# Side-chain swaps in a nanobody against an anti-sigma factor antagonist

The target is an anti-sigma factor antagonist from Desulfovibrionaceae: MGAGWKMESSIDKALIKIIGEVDFTGTPELREEMHDFVKNTAGEVQVDLSELDYLDSSGLASLIELRRILSKEGRSVRIIAVTEQVDRLLNLTQVKSLFGVT

Our starting nanobody, numbered sequentially rather than by an antibody scheme, is: EVQLVESGGGLVQAGGSLRLSCAASGFTVRISIMGWYRQAPGKQRVVVASILAGGFTIYANSVKGRFTISRDNAKNTVYLQMNSLKPEDTAVYYCARFRMEPGGSVISWGQGTQVTVSS

Folding the sequences together gives this model.
């Protein structure tokens, strides 16, 4: 955990949860874990960001990359929960609709 | 400190093109969330295009296929290429930088550049 963030996953539910603070230094590992997760799951991926306290441009780009990878397989991604701070970022950048945020 | 200076606005006939520039200082554009917004007379300022680290771009539906956001990292500059301009594109265009901070999201704005599209 020394990076200030972690990812928890459920293969059965195609669910990932990202916890803590993700910045430029953590996004290479996050992308790698996301790619491995996609390889081992099917169907729509659900993303739980309810414990994600910080996200910068690199972190946001990693989520968009996840969406692009899934789209190539005819799959979708949905953000099922967000913090208030991350929700504001998604709205300000127009990315909220890309992830079916409810 | 953080500065955003827009340029390239002007008067253009419908169907024409303009390229807006946003020269940034005080931070690095390449790793930032950058955007172009516009504010038409009597209307709210709305987002037109955004560009993220890694170069991913997002567009409002009203400008898709006509506008292109890009950047030149060596010049620390963001651009908005506007083609097939329509009278409804008339607005003040603002360059913006977004970031999260402990106290909330922060938006830095430029002073804006006027774009007027005549019919």

Every structure and every change in binding here is a prediction, not a measurement.

Round 1. We begin with two swaps, S32R and I107L. The nanobody's S32, in CDR1, makes a backbone hydrogen bond to target S57, and its I107, in CDR3, rests on target L92. The pair is predicted to be highly unfavorable for binding. No reliable complex emerges. Arginine may be too bulky here, but we cannot separate the swaps. The starting sequence remains our working design.

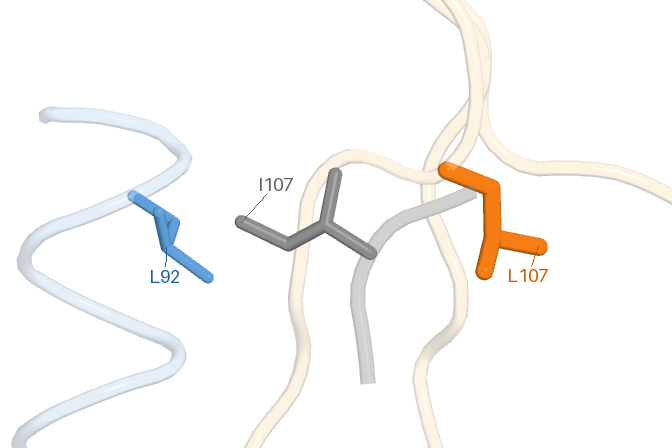
I107L beside target L92, with the old side chain in gray, the new one in orange and target residues in blue. Throughout, dashed lines are the polar contacts of just the one model drawn; the text goes by what most predictions agree on, which may be fewer bonds.

Round 2. Next comes Y59K, in CDR2, where the tyrosine only grazes target Q94. The variant is expected to bind about as strongly. Lysine also just grazes Q94, so this position probably contributes little. We keep the tyrosine.

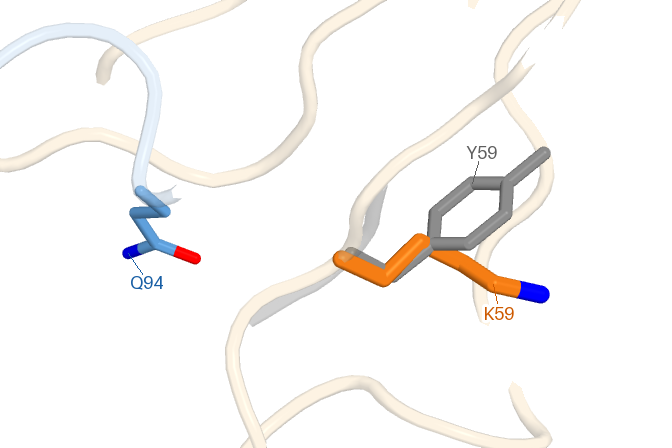
Y59K next to target Q94.

Round 3. M100Q changes a CDR3 methionine nestled among target Y54, L55, Q85 and L89. Against the working design, the variant loses heavily on predicted affinity. It cannot be placed on the target with confidence. Glutamine is similar in length, so its polar amide is the likely problem in these largely nonpolar surroundings. Methionine stays.

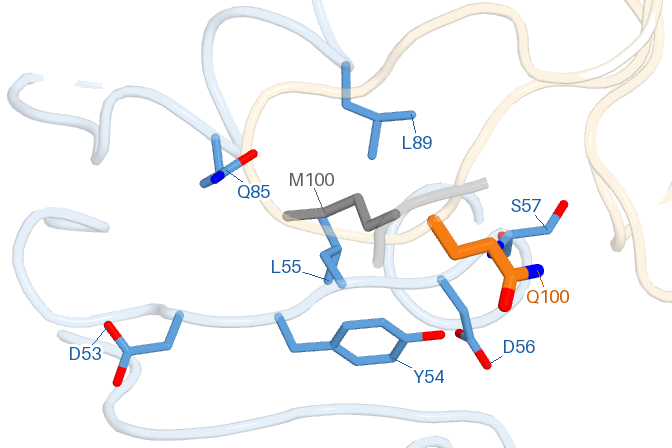
M100Q, overlaid on the earlier design's pose, with target residues including Y54, L55, Q85 and L89.

Round 4. Still in CDR3, we combine G104S and S105D. The glycine skims target Q85 and R88, while the serine lies against R88. The computed effect is unfavorable for binding. The geometry becomes uncertain, so we cannot tell whether aspartate reaches the arginine. Either swap could be responsible, and neither is kept.

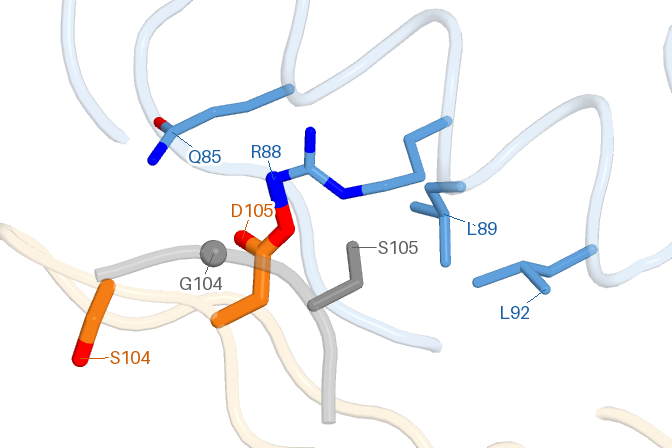
G104S and S105D near target Q85, R88, L89 and L92.

Round 5. S50M replaces a small CDR2 residue in light contact with target T93. The swap is predicted to be strongly unfavorable for binding. It yields no dependable binding mode, perhaps because there is no room for a long side chain. We retain serine.

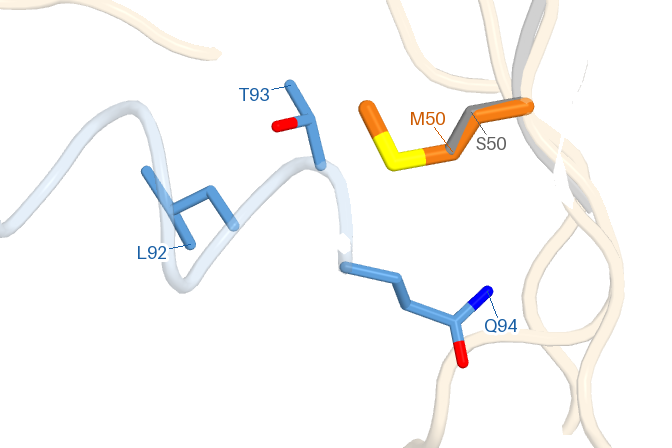
S50M, overlaid on the earlier design's pose, with target L92, T93 and Q94.

Round 6. Now take F56M, in CDR2, where the ring lies against target I64 and L98. The variant is expected to bind far less strongly. Its placement is unresolved, but a flexible methionine plausibly cannot replace the broad, flat face of a ring. The working design is unchanged.

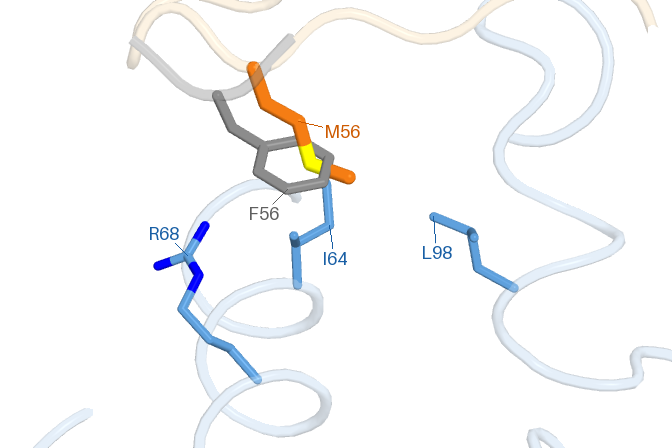
F56M with target I64, R68 and L98.

Round 7. A53S adds a hydroxyl to a CDR2 alanine that sits against target S57 and hydrogen-bonds to it through the backbone. The variant loses to the working design on predicted affinity. We have no trustworthy contacts to inspect, though the fit may be too close for an extra atom. Alanine stays.

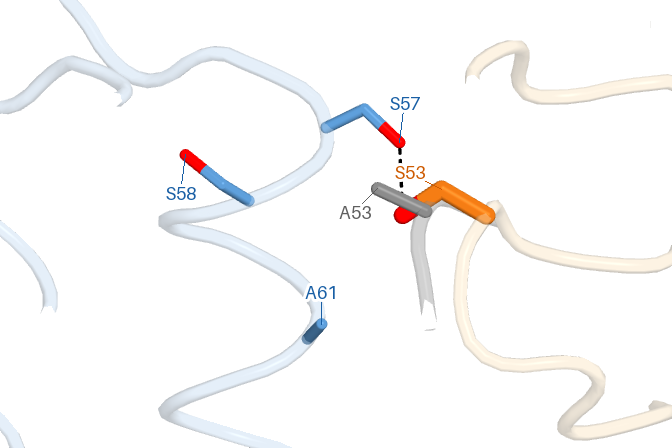
A53S beside target S57, S58 and A61.

Round 8. With S105I we return to the CDR3 serine that touches target R88. The modelled effect is favorable for binding. Isoleucine keeps that contact and reaches target L89, probably adding nonpolar packing along this helix. Elsewhere, nanobody I33 picks up target L60, while nanobody I107 leaves target L92. We carry S105I forward.

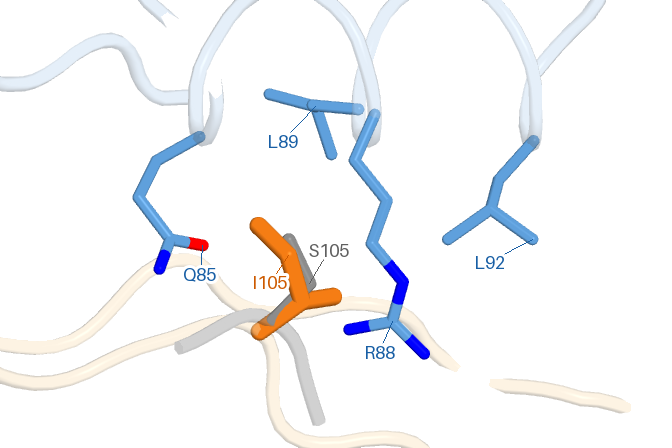
S105I with target Q85, R88, L89 and L92.

Round 9. I33N alters the CDR1 isoleucine that now touches target S57, L60 and L89. The swap is predicted to be very unfavorable for binding. No convincing complex results, and a likely reason is the cost of burying a polar amide between leucines. We keep isoleucine.

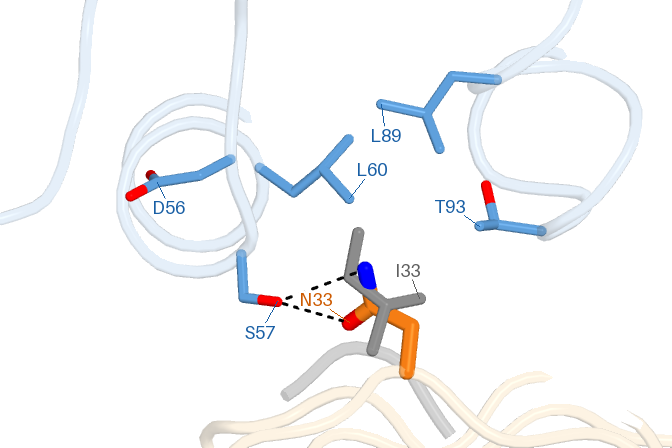
I33N among target residues including S57, L60, L89 and T93.

Round 10. Two CDR2 swaps come together, L52I and F56Y. The leucine contacts target L60, and the phenylalanine now lies on target A61 and I64. The variant is expected to bind more strongly. Its I52 touches target L60, A61 and I64, while its Y56 keeps the ring's contacts and adds packing and a hydrogen bond with target R68. Either swap could explain the gain, and both enter the working design.

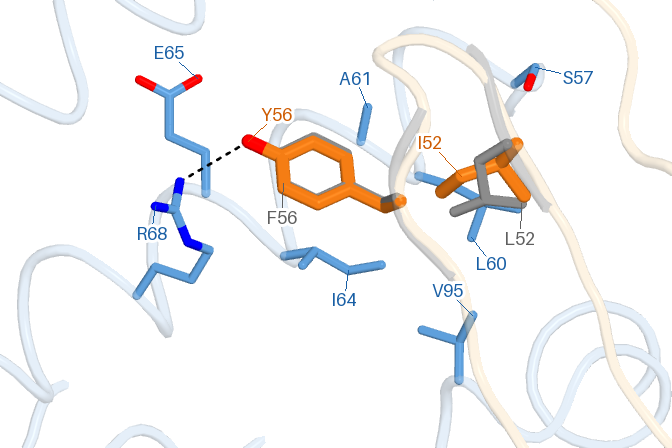
L52I and F56Y with target residues including L60, A61, I64 and R68.

Round 11. F98L replaces a CDR3 phenylalanine resting on target L92. Against the working design, the variant wins on predicted affinity by a wide margin. The new leucine meets both L89 and L92 of the target, and the nanobody's framework V47 also reaches L92. Perhaps the smaller side chain lets the surfaces settle closer together. We adopt F98L.

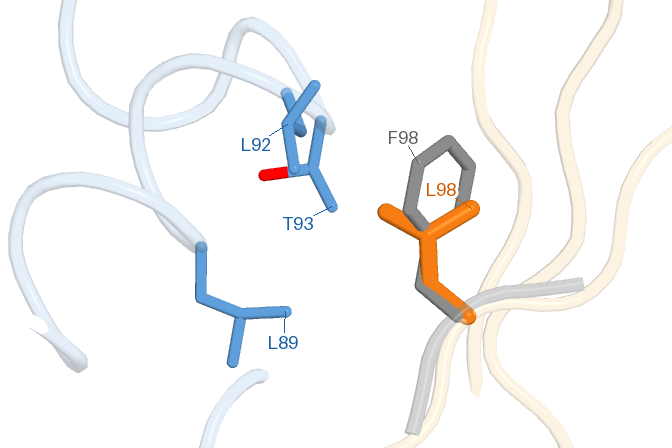
F98L beside target L89, L92 and T93.

Round 12. Now consider I58Y, in CDR2, where isoleucine touches I64, Q94, V95 and L98, all on the target. The computed effect is strongly unfavorable for binding. Tyrosine has the same neighbors, so the contacts alone do not explain this; the ring may simply fit less well. Isoleucine remains.

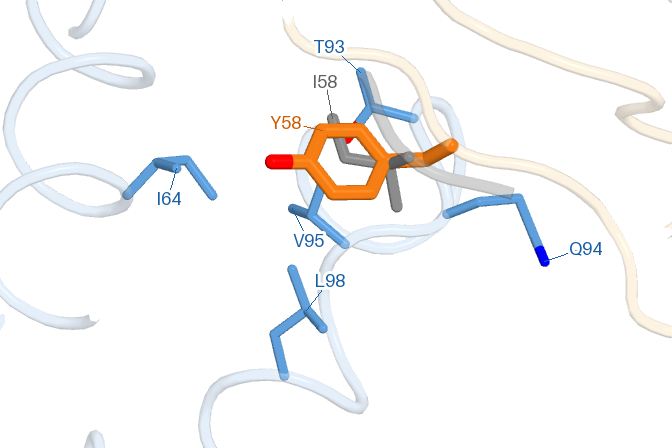
I58Y among target I64, T93, Q94, V95 and L98.

Round 13. Y56W enlarges the CDR2 ring lying on target A61, I64 and R68. The swap is predicted to be roughly neutral for binding. Tryptophan keeps those contacts and extends to target E65, which suggests that tyrosine already covers the useful surface. We stay with tyrosine.

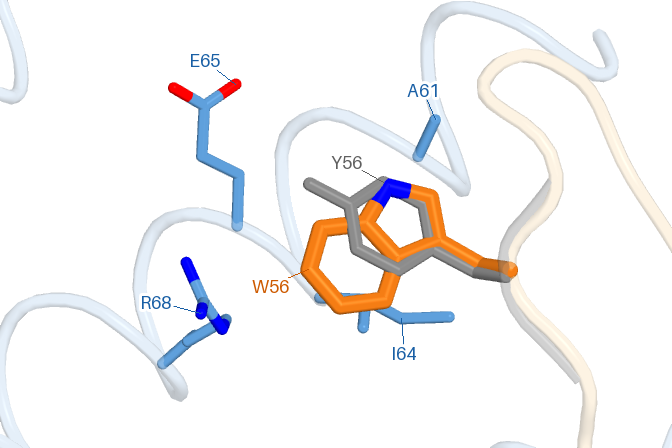
Y56W with target A61, I64, E65 and R68.

Round 14. Here we pair Y56F with I105L. The tyrosine contacts target A61, I64 and R68, and the isoleucine now spans target R88, L89 and L92. The variant is expected to bind less strongly. Its F56 loses target R68, and its L105 loses target L92 while gaining a backbone hydrogen bond to target Q85. Nanobody I58 also slips off target I64. Reduced packing is a plausible cause, though we cannot assign it to one swap. Both are dropped.

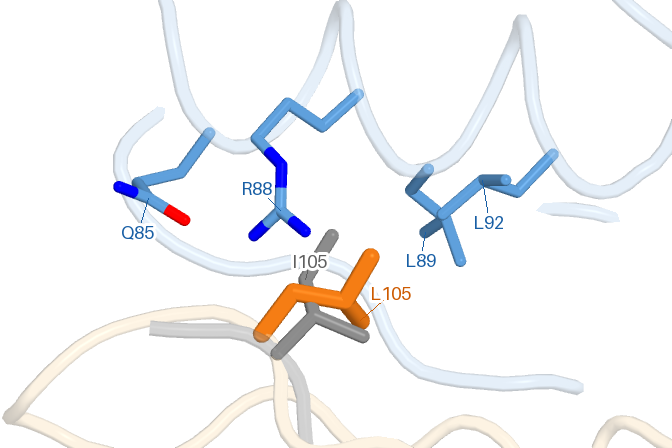
I105L with target Q85, R88, L89 and L92.

Round 15. I58L and I105E change two isoleucines, the first against target I64, Q94, V95 and L98, the second against target R88, L89 and L92. The variant loses badly to the working design on predicted affinity. Leucine keeps the same partners, while glutamate forms a salt bridge with R88 but gives up L89. The charge pair may not repay the lost packing, or leucine's shape may suit its site poorly. We keep neither.

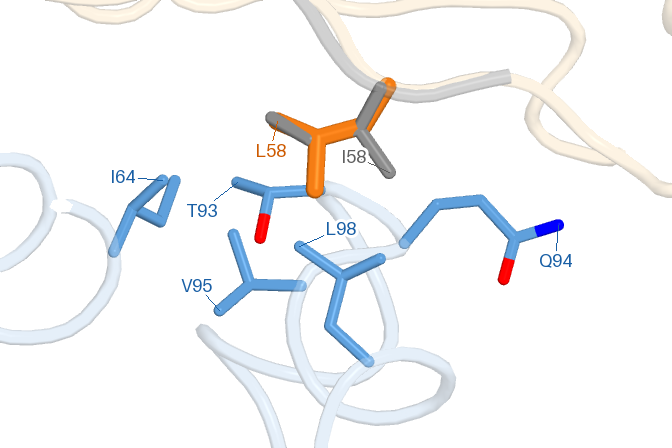
I58L among target I64, T93, Q94, V95 and L98.

Round 16. G104H puts a side chain on the CDR3 glycine that brushes target Q85. The modelled effect is about neutral for binding. Histidine makes the same glancing contact, so it probably points mostly into solvent. Glycine stays.

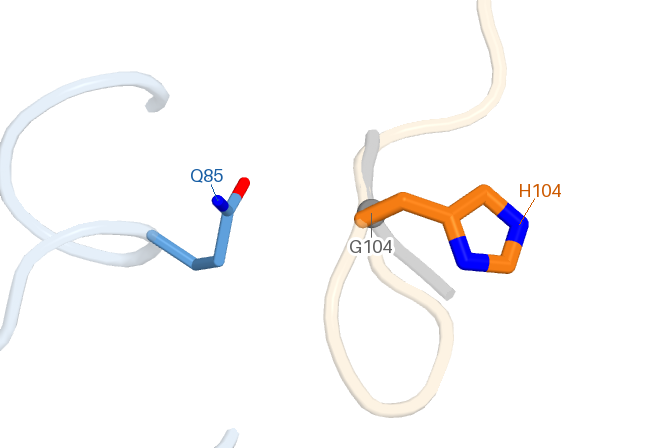
G104H next to target Q85.

The best design in this series carries L52I, F56Y, F98L and S105I. It has a confidently modelled interface and is predicted to bind far more strongly than the start.

Its sequence is: EVQLVESGGGLVQAGGSLRLSCAASGFTVRISIMGWYRQAPGKQRVVVASIIAGGYTIYANSVKGRFTISRDNAKNTVYLQMNSLKPEDTAVYYCARLRMEPGGIVISWGQGTQVTVSS

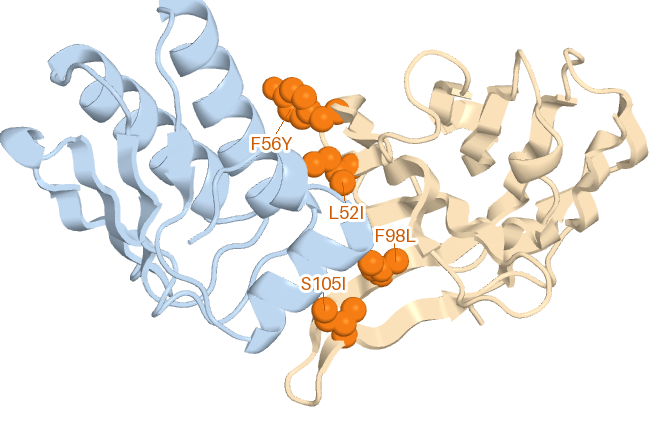
The whole final complex, with the target in pale blue, the nanobody in pale orange and the side chains that differ from the start as orange spheres.

So what does this target want from a binder? The predictions favor closely fitted nonpolar side chains along two helical stretches. For the stretch bearing target R88, L89 and L92, they favor leucine over phenylalanine at nanobody position 98 and isoleucine at 105. Methionine at 100 links this helix to the target's Y54 and L55.

For the stretch from target S57 to R68, they favor a small alanine at nanobody position 53 and an aromatic ring at 56, where tyrosine and tryptophan do about equally well. Isoleucine at 52 is supported only in combination with that tyrosine. The nanobody's I33 and I58 bridge the two regions. Hydrogen bonds complete the modelled interface: nanobody S32 and A53 use their backbones to reach target S57, and nanobody Y37 and S50 reach the backbone of target L92 and T93, respectively.

The predictions argue against polar amides at nanobody positions 33 and 100, added bulk at 50 and 53, methionine at 56 and tyrosine at 58. Both variants with an acid at 105 fare worse despite the target's nearby arginine, although each carries a second swap. Nanobody positions 59 and 104 seem more forgiving. Overall, the predictions favor hydrophobic side chains whose size and shape match their site.